Substitutions in a nanobody designed against phosphoribosyl-ATP pyrophosphatase

The target is phosphoribosyl-ATP pyrophosphatase from Metallosphaera sedula.

Target sequence: MTDVLEELSGIIAQRLREMPEGSYTASLAKKGKGYVARKVGEEAVEVVVASLSEGRERVVSETADLIYHLLVLLAMEGISLDEVRDELRRRMK

Starting nanobody, numbered sequentially along the chain: QLQLVESGGGLVQAGGSMRLSCAASRNVYHFEVGWHRQAPGKQRELVAKIHKRRTEYADSVKGRFTISRDNTKNTVYLQMNSLKVEDTAVYYCAAQRMLEIGPYWGQGTQVTVSS

The two are predicted to dock like this:
Amino acid sequence: MTDVLEELSGIIAQRLREMPEGSYTASLAKKGKGYVARKVGEEAVEVVVASLSEGRERVVSETADLIYHLLVLLAMEGISLDEVRDELRRRMK
Amino acid sequence: QLQLVESGGGLVQAGGSMRLSCAASRNVYHFEVGWHRQAPGKQRELVAKIHKRRTEYADSVKGRFTISRDNTKNTVYLQMNSLKVEDTAVYYCAAQRMLEIGPYWGQGTQVTVSS
């Protein structure tokens, strides 16, 4: 069973490689890493606001948006999800 | 699926105001919704966009145009003030969210600014 984060990372990598017309992911790449990094910050704030004043459904949806943009940023940096997993495992010992 | 229907276009004198509406078939809070325009002989260009609590504008319309959303009516608005002849175009509403290919487009509404 493939983890949904691995599946999403694969879709993102494909979109960054192929740059299909109309792709939101491709449009982020065209705008550059600085823009994507700002989107990550924006989505993190949305998670905070949702948690403090909006509710569970919004927290889930904003968290998904944050995760997506983080994965785009990682892909643009050439960092695999496994590198992040390995770092977390190291800290869990 | 998402359906978008623009309305509110027409003829207006330079210096005037007009409000366009983009009625969506469902809630679009999680969509990036943009107003685009295409003048005769020109490529379609983004004018304004709204996503959640953030808005962005083309430099040519900053201070004159305002995009807003009413989630209770599933409608996105473009308030256009201090209109100029060069604002004459067909205005299109488009909505897109992550992972989907290609935005959903409306049919467009004509805005004509006369001198």

All structures and binding outcomes described here are computed by a model, and none has been measured.

Step 1 introduces p.Gln96Trp into CDR3 of the nanobody, which by the model is about as likely to bind as before. A large aromatic side chain replaces a polar amide, but neither version can be placed reliably on the target, so there are no contacts to compare. The starting design is retained.

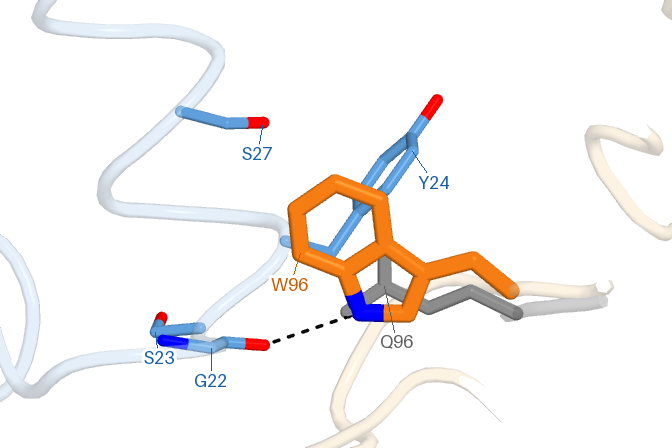
The p.Gln96Trp substitution, with the old side chain in gray, the new one in orange, and target Gly22, Ser23, Tyr24 and Ser27 in blue. The close-ups each come from a single predicted structure, whose polar contacts are dashed; the text follows the consensus of the predictions, so the two can differ.

Step 2 pairs p.Arg54Lys in CDR2 with p.Gly102Thr in CDR3, and the model finds binding less likely. The first substitution keeps a positive charge, and the second restricts a flexible backbone position. The nanobody's placement remains uncertain, so contacts cannot explain the decline. Both are discarded.

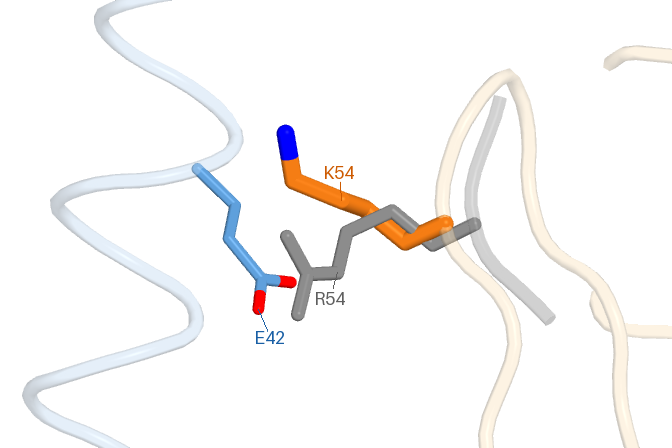
The p.Arg54Lys substitution beside target Glu42.

In step 3, p.Arg54Trp alone makes the nanobody more likely to bind, by the model. The complex now has a defined arrangement, in which binder Trp54 rests against target Glu42 and Val45 and forms a hydrogen bond to Glu46. An indole plausibly suits this helical surface because it offers both a broad nonpolar face and a hydrogen-bond donor. This becomes the best design so far.

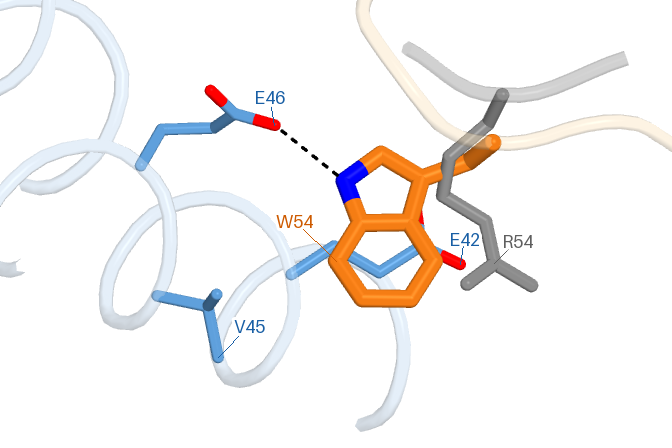
The p.Arg54Trp substitution with target Glu42, Val45 and Glu46.

Step 4 combines p.Tyr29Arg and p.Glu32Arg in CDR1 with p.His51Tyr in CDR2 and p.Gly102Ser, and binding is predicted to be less likely. Binder Arg29 trades a hydrogen bond to target Glu46 for a salt bridge to Glu62, but lies against the positive target Arg58. Binder positions 32 and 51 both leave target Lys39 for other partners, and position 102 loses its backbone hydrogen bond to target Gly22. Repulsion and these losses may outweigh the new contacts. The set is dropped.

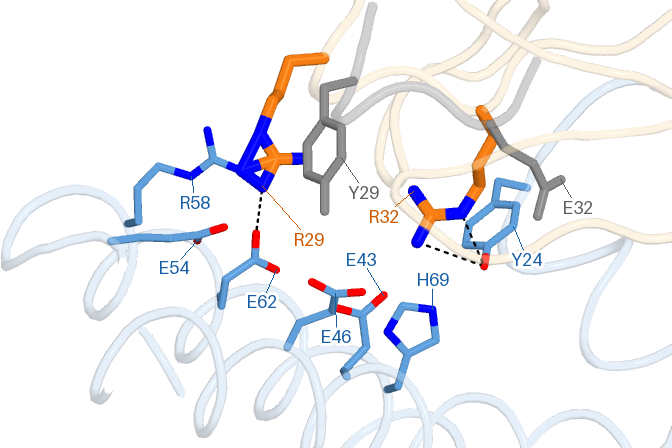
The p.Glu32Arg and p.Tyr29Arg substitutions among target Tyr24, Glu43, Glu46, Arg58, Glu62 and His69.

With p.His30Leu in CDR1 and p.Trp54Lys, step 5 lowers the modelled likelihood of binding and is not kept. Binder His30 only grazes the target, whereas Trp54 supplies packing and a hydrogen bond, and the variant has no reliable placement. Removal of the indole is the likelier cause given step 3, although the two changes are not separated.

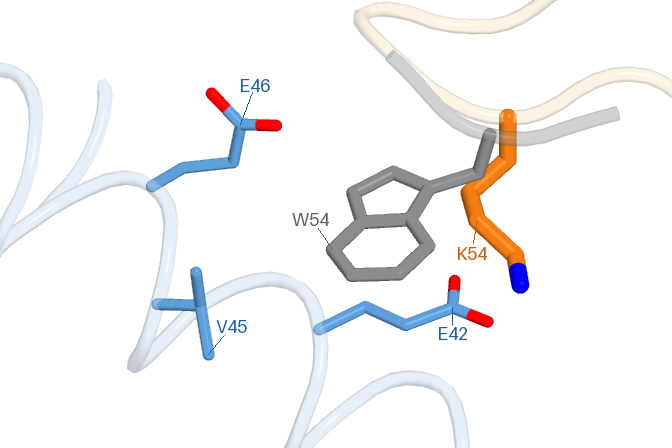
The p.Trp54Lys substitution near target Glu42, Val45 and Glu46.

Step 6 makes p.Lys52Tyr in CDR2 and p.Met98Tyr in CDR3, leaving the design far less likely to bind, by the model. In the best design so far, Lys52 forms salt bridges with target Glu43, Glu62 and Asp65, and Met98 nestles against target Tyr24, Asp65, Tyr68 and His69. The variant cannot be positioned with confidence. Losing a positive charge within this acidic cluster is a plausible cause, though added bulk at binder position 98 may contribute. Neither change is kept.

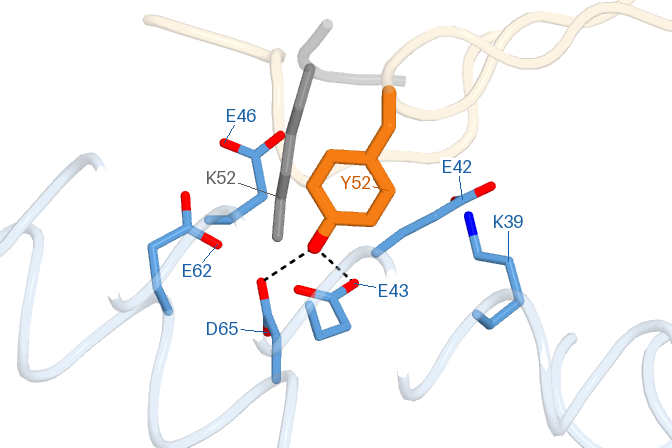
The p.Lys52Tyr substitution with target Glu43, Glu46, Glu62 and Asp65.

Step 7 brings together p.Glu32Asp, p.Lys52Asp, p.Ile101Leu and p.Gly102Tyr, and the model rates binding less likely. Binder Asp52 reaches target Arg58 but puts a negative charge among Glu43, Glu46, Glu62 and Asp65. The shorter binder Asp32 loses the salt bridge to target Lys39. In CDR3, Leu101 gains packing against target Arg15 and Pro20, apparently too little to offset the charge mismatch. The set is discarded.

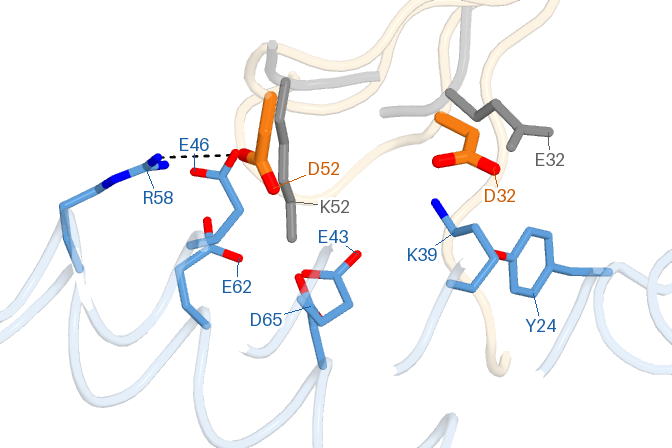
The p.Lys52Asp and p.Glu32Asp substitutions with target Lys39, Glu43, Glu46, Arg58, Glu62 and Asp65.

Step 8, p.Met98Pro, leaves the predicted likelihood of binding essentially unchanged. Proline keeps the packing against target Tyr24 and Tyr68 but no longer reaches Asp65 or His69. Binder Glu32 gains contact with target Tyr24, while binder Leu99 loses a backbone hydrogen bond to target Arg15. The full length of methionine therefore seems dispensable. The step 3 design remains the best so far.

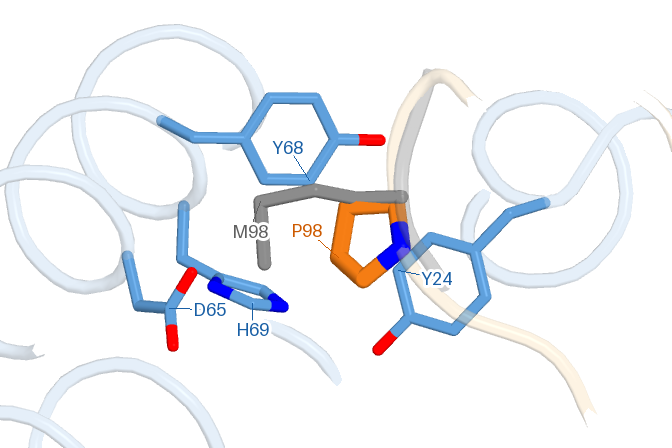
The p.Met98Pro substitution beside target Tyr24, Asp65, Tyr68 and His69.

Step 9 combines p.His30Asn, p.His51Arg, p.Glu100Met and p.Pro103Tyr, and the model finds the result more likely to bind. Binder Arg51 replaces a hydrogen bond to target Lys39 with salt bridges to Glu42 and Glu43, although it sits near that lysine's positive charge. In CDR3, Met100 gains a backbone hydrogen bond with target Tyr24. Binder Glu56 also picks up salt bridges to target Lys31 and Lys39, while binder positions 30 and 103 stay peripheral. Better charge pairing may explain the gain, but no substitution is isolated. All four are carried forward.

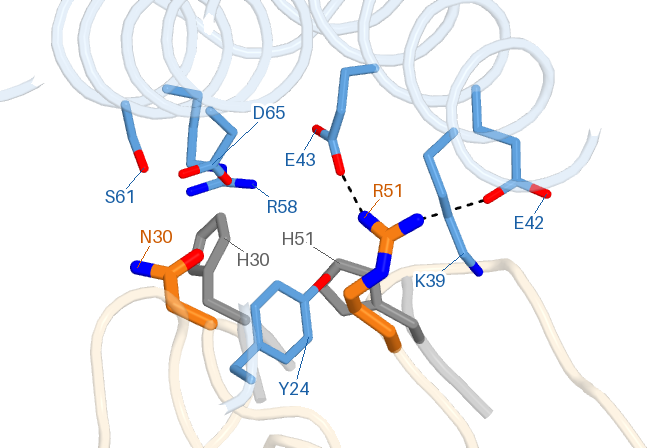
The p.His51Arg and p.His30Asn substitutions with target Lys39, Glu42, Glu43, Arg58 and Ser61.

After p.Asn30Ser, p.Arg51Phe, p.Glu56Tyr and p.Gln96Met in step 10, binding is far less likely by the model. Binder positions 51 and 56 in CDR2 lose their salt bridges, and Met96 gives up glutamine's hydrogen bond to the target Gly22 backbone and its packing against Tyr24. The nanobody shifts on the target, suggesting that these polar contacts together help fix its orientation. None of the changes is retained.

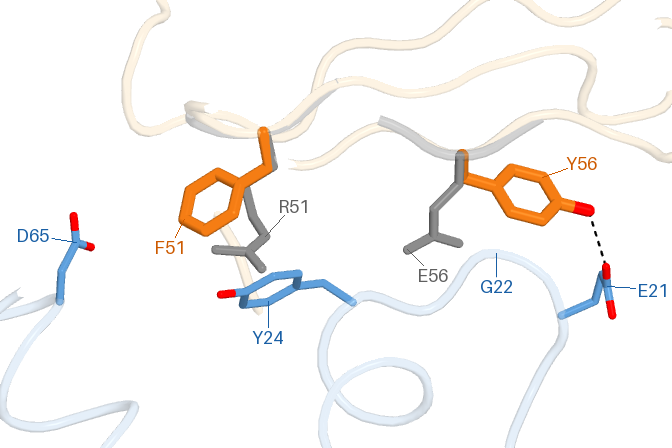
The p.Glu56Tyr and p.Arg51Phe substitutions, with the old binder overlaid on the new pose, near target Glu21, Gly22, Tyr24 and Asp65.

In step 11, p.Asn30Asp makes no appreciable difference to the modelled likelihood of binding. Where asparagine makes only glancing contact, aspartate forms a salt bridge with target Arg58 but also approaches the negative Glu62 and Asp65. Attraction and repulsion may roughly cancel. The binder keeps Asn30.

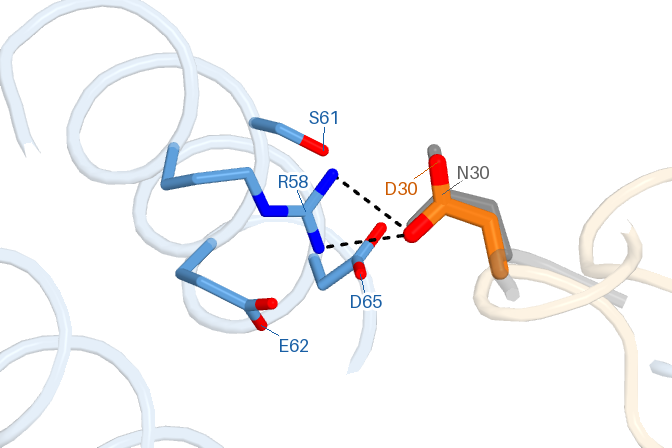
The p.Asn30Asp substitution among target Arg58, Ser61, Glu62 and Asp65.

Step 12 introduces p.Phe31Tyr in CDR1, and the model finds binding about equally likely. Neither ring makes a lasting contact with the target, so the added hydroxyl has no evident partner there. Binder Glu32 regains its salt bridge to target Lys39 without apparent benefit, and the substitution is not adopted.

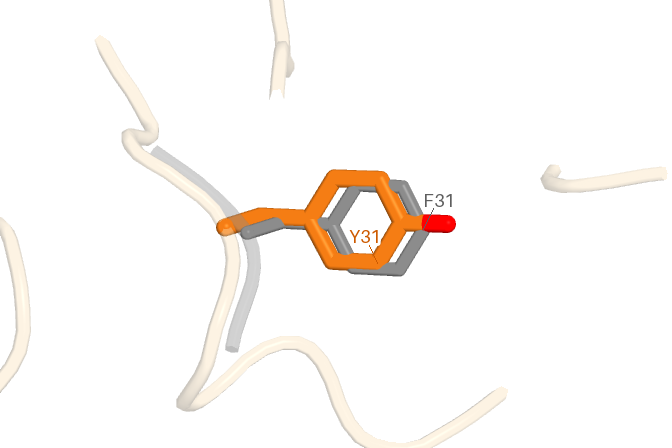
The p.Phe31Tyr substitution, with no target residue near enough to be drawn.

Step 13 applies p.Asn30Asp, p.Glu32Tyr, p.Glu56Asp and p.Tyr103His, giving a design predicted to be far less likely to bind. The shorter binder Asp56 still bonds to target Tyr35 and Lys39, but loses its packing against Tyr35 and exchanges Lys31 for Arg38. Binder Tyr32 engages target Tyr24, binder His103 has no steady contact, and binder Lys52 now lies near the positive target Arg58. Since p.Asn30Asp is neutral alone, the other changes or their combination are implicated, though the contacts do not clearly explain so large a fall. The set is dropped.

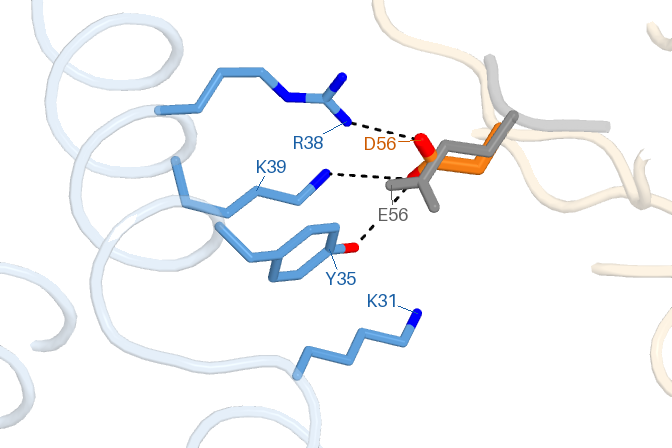
The p.Glu56Asp substitution with target Lys31, Tyr35, Arg38 and Lys39.

Step 14 pairs p.Thr55Pro in CDR2 with p.Met98Pro, and binding becomes more likely, by the model. Binder position 55 has no stable target contact before or after, and Pro98 retains the packing against target Tyr24 and Tyr68. Binder Arg51 moves away from target Lys39 and exchanges Glu42 for Asp65, while binder Tyr29 gains a hydrogen bond to target Glu46. Proline restricts the backbone and may favor useful loop shapes. The neutral step 8 hints at a role for Pro55, but that comparison uses a different background. Both prolines join the best design so far.

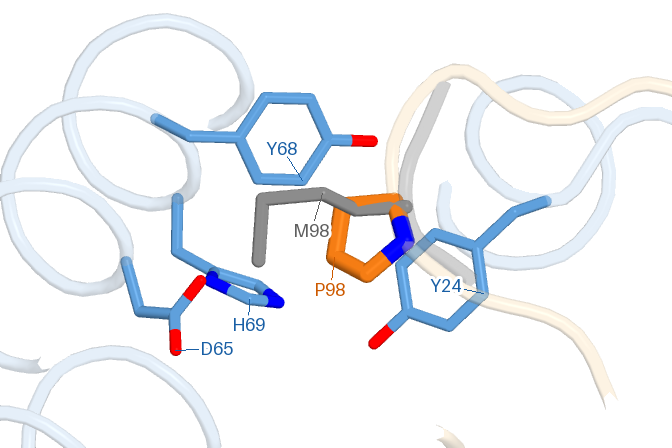
The p.Met98Pro substitution with target Tyr24, Asp65, Tyr68 and His69.

Step 15 makes p.Tyr29Ser, p.Glu56Ser, p.Leu99Ile and p.Ile101Leu, and the model judges binding far less likely. The small serines lose the contacts of binder Tyr29 with target Glu46 and Arg58 almost entirely, and those of binder Glu56 with target Tyr35 and Lys39 altogether. In CDR3, Ile99 preserves leucine's contacts, and Leu101 loses packing against target Arg15. The serines are the likelier cause, although neither is tested alone. All four changes are discarded.

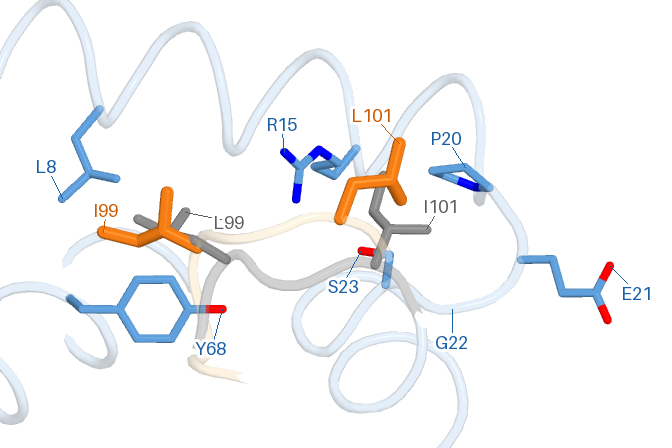
The p.Leu99Ile and p.Ile101Leu substitutions near target Leu8, Arg15, Pro20, Ser23 and Tyr68.

In step 16, p.Glu56Trp alone leaves the nanobody less likely to bind, by the model. Tryptophan leans against target Lys31 but gives up the salt bridge to Lys39 and both the hydrogen bond and the packing with Tyr35. Aromatic bulk seems a poor replacement for a carboxylate beside this basic patch, and the binder keeps Glu56.

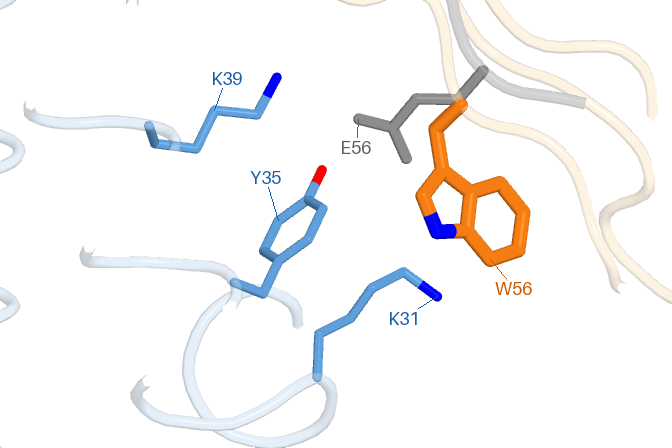
The p.Glu56Trp substitution beside target Lys31, Tyr35 and Lys39.

Step 17 combines p.Val28Thr, p.Phe31Tyr, p.Trp54Phe and p.Arg97Leu, and the predicted likelihood of binding falls. Binder positions 28, 31 and 97 have little or no target contact in either design. Binder Phe54 still covers target Glu42 and Val45 but cannot donate a hydrogen bond to Glu46. That loss is a reasonable explanation, though indirect effects of the other substitutions remain possible. The set is not kept.

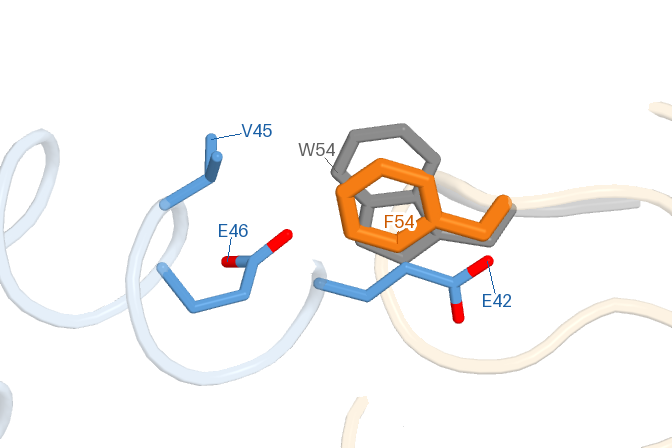
The p.Trp54Phe substitution with target Glu42, Val45 and Glu46.

With p.Lys49Gln in CDR2 and p.Ile101Glu, step 18 yields a design the model finds less likely to bind. Binder Gln49 removes a positive charge near target Lys31 but also loses the hydrogen bond to Tyr35. Binder Glu101 gains a salt bridge to target Arg15 while losing packing against Pro20. The improved charge pairing apparently fails to repay the lost contacts, and both changes are dropped.

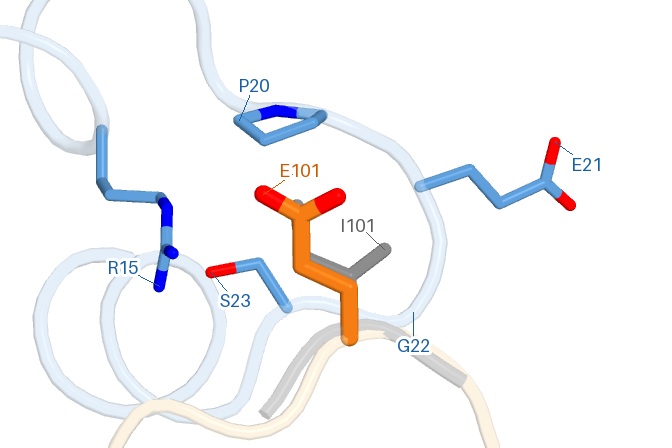
The p.Ile101Glu substitution near target Arg15, Pro20 and Ser23.

Step 19 introduces p.Trp54Tyr, and by the model binding is about as likely as before. Tyrosine no longer lies against target Val45, but it contacts Glu42 and Glu46, keeps the hydrogen bond to Glu46 and adds one to the Glu42 backbone. This supports the inference that the position suits an aromatic ring bearing a donor. The binder retains Trp54.

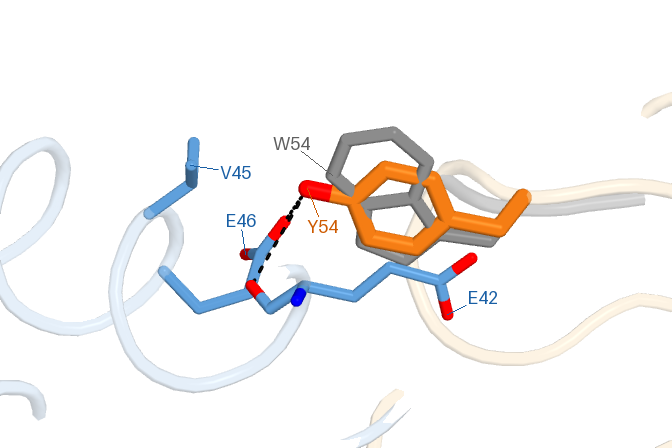
The p.Trp54Tyr substitution beside target Glu42, Val45 and Glu46.

The best design overall comes from step 14 and carries p.His30Asn, p.His51Arg, p.Arg54Trp, p.Thr55Pro, p.Met98Pro, p.Glu100Met and p.Pro103Tyr. By the model it is far more likely to bind than the starting nanobody, and its interface is predicted with moderate confidence.

Final sequence: QLQLVESGGGLVQAGGSMRLSCAASRNVYNFEVGWHRQAPGKQRELVAKIRKRWPEYADSVKGRFTISRDNTKNTVYLQMNSLKVEDTAVYYCAAQRPLMIGYYWGQGTQVTVSS

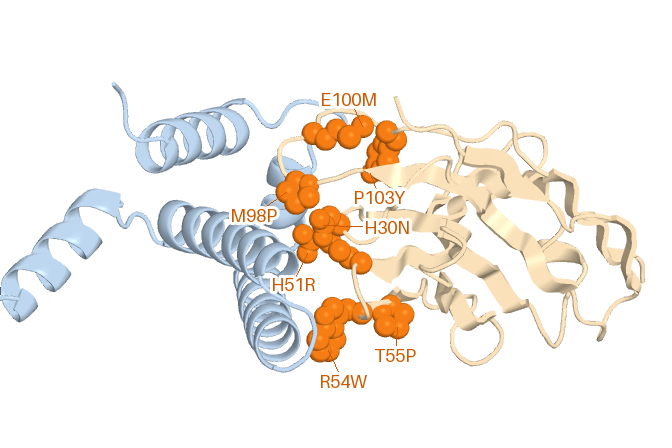
The whole final complex, with the target in pale blue, the binder in pale orange and side chains that differ from the start as orange spheres.

The predictions favor a CDR2 that matches the charges on the target's helices. Binder Arg51, Lys52 and Arg53 supply positive side chains to target Glu43, Glu46, Glu62 and Asp65, while binder Glu56 supplies a carboxylate to target Tyr35 and Lys39. At binder position 54 they favor tryptophan or tyrosine, which can both lie against the helix and donate a hydrogen bond to target Glu46. The preferences at positions 54 and 56 are the best supported, because single substitutions test them.

In CDR3, the favored design has nonpolar Pro98, Leu99 and Ile101 against target Leu8, Arg15, Pro20, Tyr24 and Tyr68. Binder Gln96 and the backbones of Met100 and Gly102 add hydrogen bonds to the target backbone at Gly22 and Tyr24. In CDR1, Tyr29 spans target Glu46 and Arg58, and the binder's prolines at 55 and 98 may help shape their loops.

The predictions argue against a basic residue at binder position 54 or tryptophan at 56. With less certainty, because the changes come in groups, they also argue against removing positive charge at 51 or 52, shortening Glu56, replacing Tyr29 with a small or basic residue, and trading packing at 101 for a salt bridge.